Changing a minibinder against Immunity protein 51, variant by variant

The target is Immunity protein 51 from Actinokineospora iranica, or possibly one domain of it.

Target sequence: MILNWPVLVFDFDLVPYVVHDQRYLVGIAESPETVDELVAVFDSEGNRFRVEFTGEIPGLIPEGGDAEELRGMVRQAVTRYPKEFTKVLQAAEIDTLPISDLVRLVCARIKV

Starting minibinder: MDEETKRRAVRHLRILIFYLAEGDVTPSQPPFLKAPRLLRDAGLDELLEAAETGDPDRARAALEEYERANS

In silico complex, binder last:
């Protein structure tokens, strides 16, 4: 499986982070303690990963799972942070875009 | 004050500093949404003030001083 950057990372609070490359991954995954708060990773093709340390270096390890889980996570994030996300992410987009398109959309829109 | 709450606030401040230094932060991005609130809730007012400047160098300097004083 080939990793396709950028990746979208959700933390325990369903806060999404756009991670453009390994340097960004190091920036948000400071320690094994931090990794426990990173609950889901989707690459730009919708493939699932998990964050895991090899020594002191965080990496993305391929993980099985249902890519459609992304839709639920995005809906929950919008529900939890409505002031921040409602005007940048629409329900029709969340519910109907192919998963890879949804990942790319979220990555593009939460940087605006 | 709960030390776990402070550690979490500091972690999110580090993430904010990283994104600020990259020039890659907007009002809708997680670091701006989260770190100031967590710092306020943790009572870390000096760090909060530094974070709110939007200047990664000031925030980093404030964080280094905080960690030195609490090591």
């Amino acid at each position: 499986m080939i990793l396709n950057w950028p990746v979208l990372v959700f933390d325990f609070d369903l806060v999404p982070y756009v991670v453009h490359d390994q340097r960004y991954l190091v920036g948000i995954a400071e320690s094994p303690e931090t990794v426990d708060e990173l609950v889901a990773v989707f690459d730009s093709e919708g493939n699932r990963f998990r964050v895991e340390f090899t020594g002191e270096i965080p990496g993305l390890i391929p993980e099985g799972g249902d890519a459609e889980e992304l839709r639920g996570m995005v809906r929950q994030a919008v529900t939890r942070y409505p002031k921040e996300f409602t005007k940048v992410l629409q329900a029709a987009e969340i519910d109907t875009l192919p998963i890879s398109d949804l990942v790319r959309l979220v990555c593009a829109r939460i940087k605006v | 004050m709960d030390e776990e709450t402070k550690r979490r606030a500091v972690r999110h401040l580090r993430i904010l500093i990283f994104y600020l230094a990259e020039g890659d932060v907007t009002p809708s991005q997680p670091p701006f949404l989260k770190a100031p609130r967590l710092l306020r809730d943790a009572g870390l007012d000096e760090l909060l003030e530094a974070a709110e400047t939007g200047d990664p160098d000031r925030a980093r300097a404030a964080l280094e001083e905080y960690e030195r004083a609490n090591s």

Every structure here, and every gain, loss or neutral result, is a computed estimate rather than a measurement.

The first variant, E22P+D24S+L33S, was predicted to weaken binding severely relative to the starting design. In the original binder, E22 formed a salt bridge with target R23 and lay against target Y24, D24 hydrogen-bonded to that tyrosine, and L33 rested on target E84. The variant could not be placed reliably on the target. Proline may have distorted the end of the first helix, but any of the changes could have been responsible.

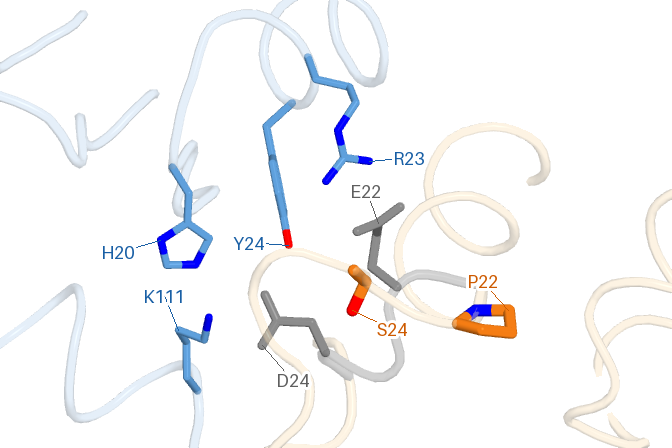
D24S and E22P near target R23, Y24 and K111, with the variant overlaid on the earlier pose (old side chains gray, new ones orange, target residues blue). Throughout, dashed lines are the polar contacts of just the one model drawn; the discussion ignores those that don't recur across predictions.

With P31M, the modelled interaction got stronger. The proline, in the binder's second helix, had made no consistent contact, whereas methionine reached target Y17. Its longer, flexible side chain probably filled unused space beside the ring. Binder R11 also gained a hydrogen bond to target T34, binder T26 gained one to the backbone of target V112, and binder P30 settled against target Y81. This became the working design.

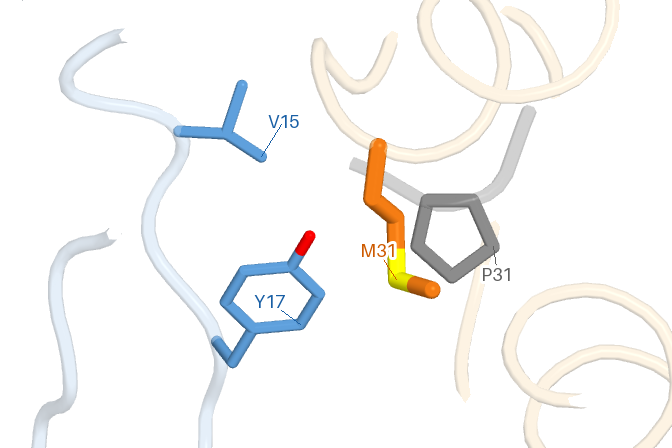
P31M beside target V15 and Y17.

T26G was predicted to be harmless, though no improvement. Threonine, in the loop between the binder's first two helices, had touched target V112 and hydrogen-bonded to its backbone. Glycine kept neither contact, which suggests that they were worth little. The working design kept T26.

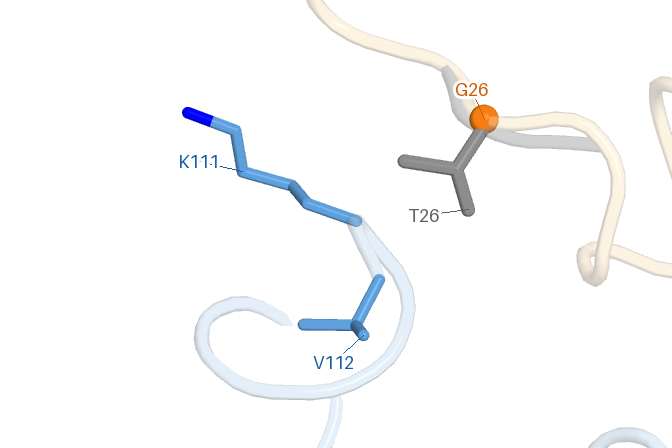
T26G next to target K111 and V112.

I15A+K34R gave a predicted loss and was dropped. I15, in the binder's first helix, had nestled against target Y17 and I28, which alanine no longer reached. Binder K34 had paired with target D11, D13 and E37, while arginine kept only the D13 bridge and leaned on target V15. Binder P30 also left target V15 and P16. Both hydrophobic packing and charge pairing suffered, so neither change can be singled out.

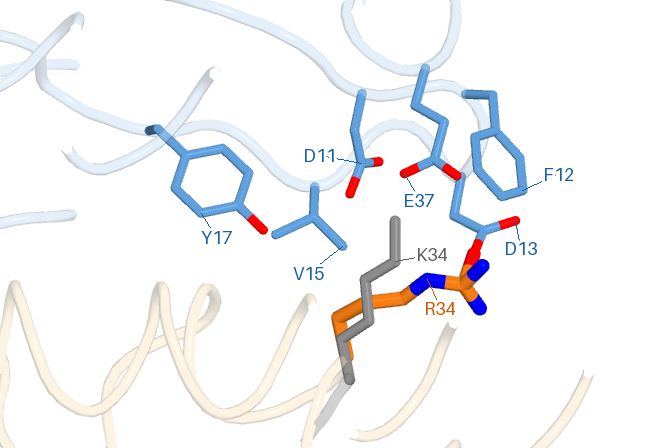
K34R among target D11, D13, V15 and E37.

Y19V+Q29W left predicted binding about the same. Binder Y19 had hydrogen-bonded to the backbone of target V18 and packed against target Y24 and I28, whereas valine merely grazed the latter pair. In the binder's loop, Q29 had touched target I110 and hydrogen-bonded to its backbone, and tryptophan spread across target E84, F85, I110 and V112. Broader packing there may have offset the lost tyrosine. Neither change was kept.

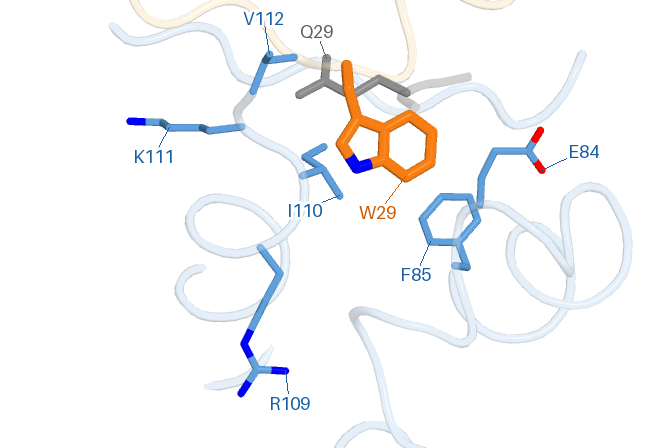
Q29W by target E84, F85, I110 and V112.

A large predicted loss followed R11K+H12M+P30K, and no dependable bound structure emerged. Binder R11 had hydrogen-bonded to target T34 and bridged to target E37, which also bonded to binder H12. Binder P30 had sat among target V15, P16, Y81, E84 and F85. Putting a charge into that mostly hydrophobic patch is a plausible cause, as is disturbing the bonds around target E37.

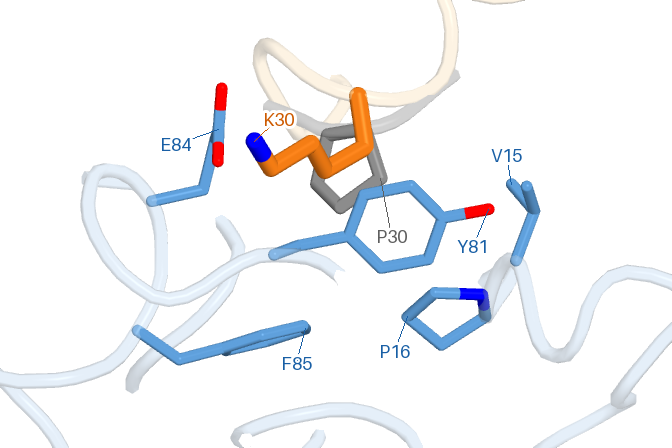
P30K near target V15, P16, Y81, E84 and F85, with the variant overlaid on the earlier pose.

E22V was predicted to weaken binding. Valine still touched target R23, but it lacked glutamate's salt bridge to that arginine and its contact with target Y24. Binder Y19 also lost its hydrogen bond to the backbone of target V18. The position seems to suit a longer, polar side chain, and valine is also a poor helix former. The working design was unchanged.

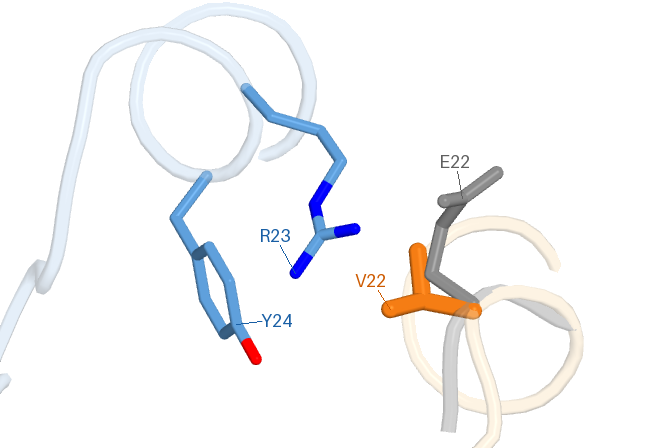
E22V beside target R23 and Y24, with the old binder overlaid on the new pose.

The modelled interaction also got weaker with R8Y+H12Y+F18W, all in the binder's first helix. R8 had formed salt bridges with target D13 and E37, while tyrosine only rested against E37. Binder Y12 preserved histidine's hydrogen bond to target E37, and binder W18 extended phenylalanine's contact with target Y24 to R23 and G27. Extra aromatic surface perhaps failed to repay the lost charge pairing, which included the bridge from binder K34 to target E37. The variant was set aside.

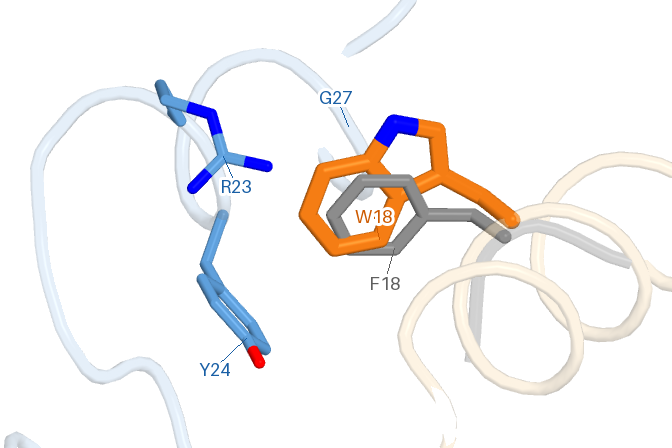
F18W against target R23, Y24 and G27.

E22Q+T26D+L33K was predicted to strengthen binding. Binder Q22 replaced the salt bridge to target R23 with a hydrogen bond and stayed against target Y24. Binder D26 traded threonine's contacts with target V112 for a salt bridge to target K87 and a main-chain hydrogen bond with target K111. Binder K33 formed a salt bridge with target E84, which leucine had only touched. Complementary charges probably outweighed losses such as the bridge from binder R8 to target D13, although no single change was isolated. All three entered the working design.

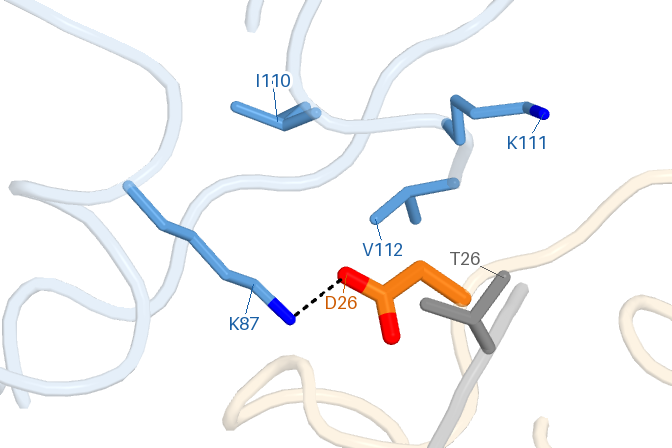
T26D near target K87, K111 and V112.

Q29K+D55S was predicted to be very harmful, and the model found no convincing way to dock it. By now binder Q29 hydrogen-bonded to the backbone of target E84 and lay against target F85, I110 and V112. Binder D55 had no regular contact with the target, making the lysine the likelier cause, though this pair alone could not show that.

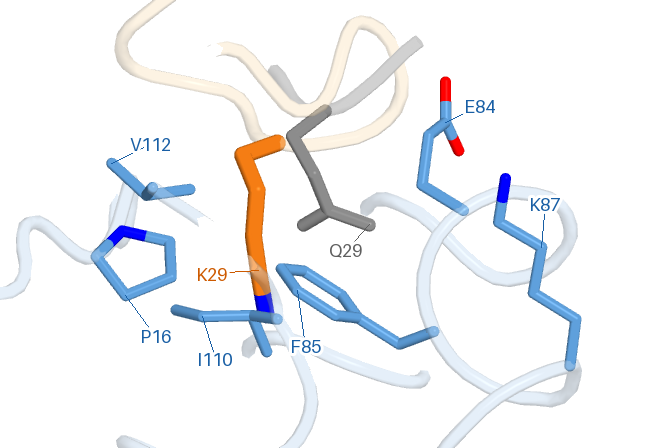
Q29K near target E84, F85, I110 and V112, with the variant overlaid on the earlier pose.

For G23P+V25G+Q29K, the modelled interaction was again far weaker, with no trustworthy bound structure. Binder G23 had made no lasting contact, and binder V25 had only brushed target K111. Replacing them could have reshaped the loop, since proline restricts the backbone and glycine loosens it. The lysine at binder position 29 was also a suspect, being shared with the previous variant.

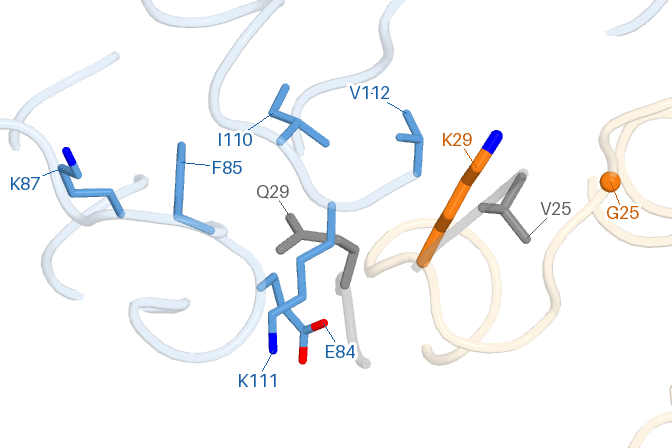
Q29K and V25G near target F85, I110, K111 and V112.

R8L+H12N+Y19H brought a steep predicted loss and left the binding geometry uncertain. Binder R8 and H12 had both held target E37, by a salt bridge and a hydrogen bond respectively. Binder Y19 had bonded to the backbone of target V18 while lying against target Y24, I28 and V112. The variant altered both a charged and a hydrophobic site, so the damage cannot be apportioned.

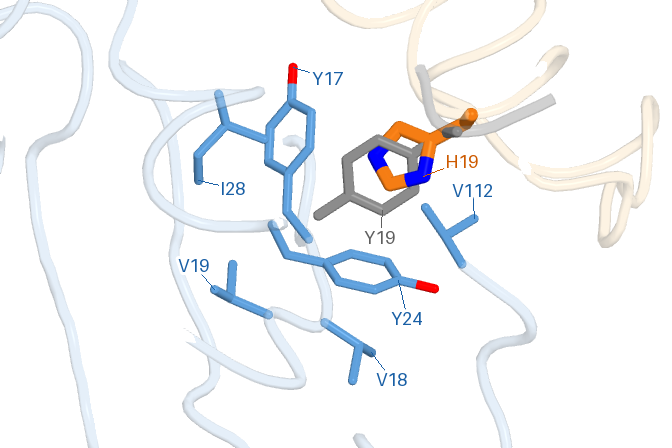
Y19H among target V18, Y24, I28 and V112.

Q29K on its own was predicted to weaken binding drastically. Lysine held none of glutamine's contacts with target E84, F85, I110 and V112. Binder D26 also lost its main-chain bond to target K111, and binder M31 left target V15. A positive charge is probably hard to accommodate in this hydrophobic spot, near target K87 and K111. This change would have been enough to account for the losses in both earlier variants containing it.

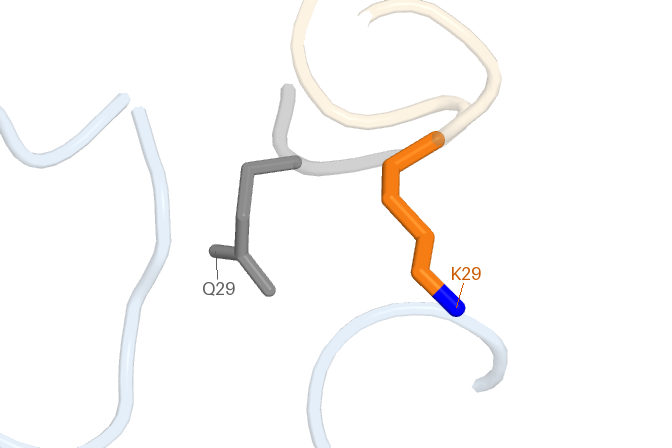
Q29K with the old binder overlaid on the new pose, and no target residue close enough to be drawn.

M31I had little effect on predicted binding. Isoleucine kept methionine's contacts with target Y17 and V112 but not V15, while binder I15 gained contact with target Y17 and binder V25 with target V112. Either hydrophobic side chain appeared adequate, and M31 stayed.

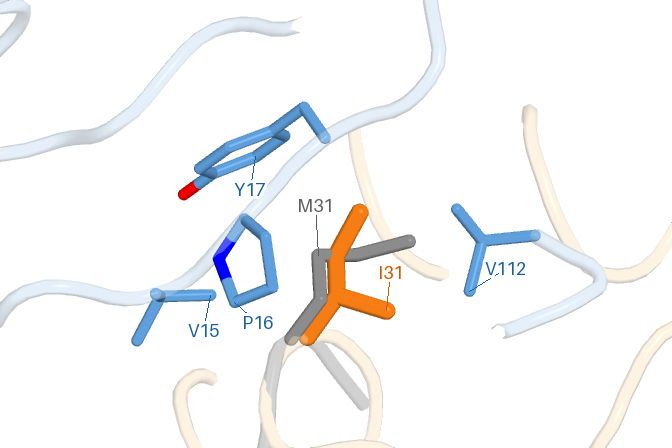
M31I beside target V15, Y17 and V112.

With D24G+S28N+F32H, the modelled interaction became much weaker. Binder D24 had formed a salt bridge with target K111, while glycine only skimmed target V112. Binder S28 had hydrogen-bonded to target K87, a bond asparagine did not reproduce. Histidine lost binder F32's light contact with target K111 and V112. Binder D26 lost its main-chain bond too, and binder Q29 its contacts with target E84 and F85, suggesting that the whole loop had loosened.

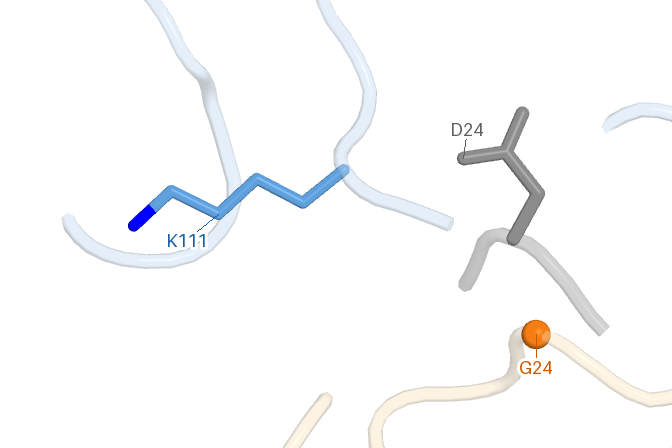
D24G next to target K111.

Q29M+R58E produced a predicted gain and became the working design. Methionine gave up glutamine's hydrogen bond to the backbone of target E84 but packed against target E84, F85, I110 and V112. Binder F32 also settled onto target V112, and binder K34 onto target V15. Position 58, in the binder's fourth helix, had no stable contact before or after. A better hydrophobic fit at position 29 is the natural reading, although an indirect effect of R58E cannot be excluded.

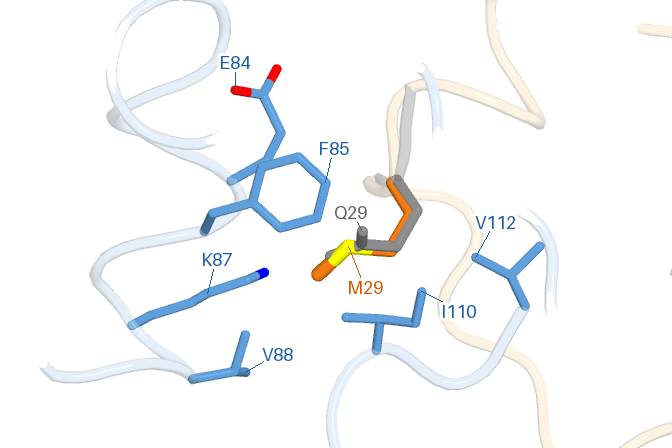
Q29M among target E84, F85, I110 and V112.

Y19E was predicted to be strongly harmful and was not kept. Glutamate retained contact with target I28 but lost tyrosine's packing against target Y24 and V112 and its hydrogen bond to the backbone of target V18. Binder D26 and M31 also lost their contacts with target K111 and V15, respectively. Since valine had been tolerated here alongside Q29W, placing a charge among hydrophobic residues may have mattered more than losing the ring.

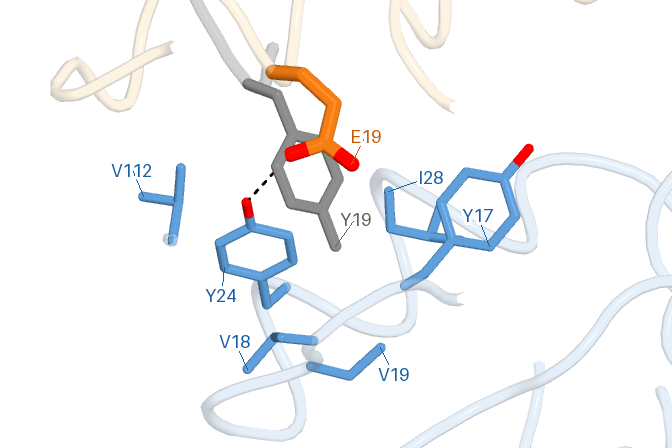
Y19E among target V18, Y24, I28 and V112.

The best design overall therefore carried E22Q+T26D+Q29M+P31M+L33K+R58E. It was predicted to bind far more strongly than the starting design, with a confidently modelled interface.

Final sequence: MDEETKRRAVRHLRILIFYLAQGDVDPSMPMFKKAPRLLRDAGLDELLEAAETGDPDEARAALEEYERANS

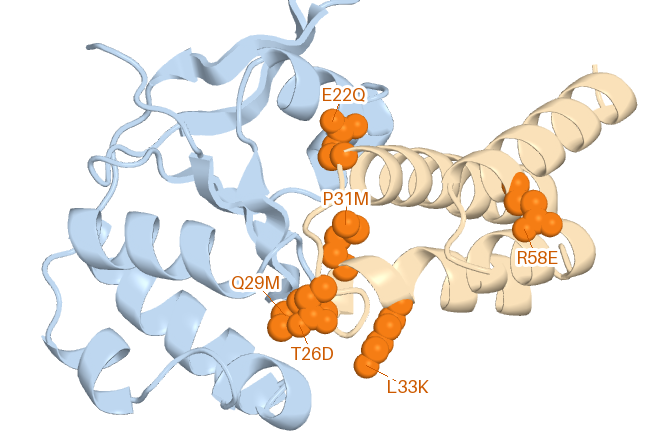
The whole final complex, with the target pale blue, the binder pale orange and side chains that differ from the start as orange spheres.

For this target, the predictions favor a hydrophobic center bordered by matched charges. The clearest evidence concerns binder positions 19, 29 and 31. Position 19 suits tyrosine, against target Y24, I28 and V112. Position 29 needs an uncharged side chain against target F85, I110 and V112, with methionine in the best design. Position 31 takes methionine or isoleucine against target Y17. Binder I15, F18 and P30 complete this surface, though they were only changed in combination.

Around that center, the favored design presents R8, R11, H12, R14 and K34 to the acidic stretch formed by target D11, D13, E30 and E37, and K33 to target E84. The binder's loop offers D24, D26 and S28 to target K111 and K87, while binder position 22 suits glutamine or glutamate beside target R23. Most of these polar preferences rest on modelled contacts and combined changes, so they are less certain.

The predictions argue most firmly against charge in the hydrophobic center, specifically lysine at binder position 29 and glutamate at 19. They also disfavor valine at 22, and suggest caution about removing the partners of target E37 or changing several loop residues in ways that release target K87 and K111.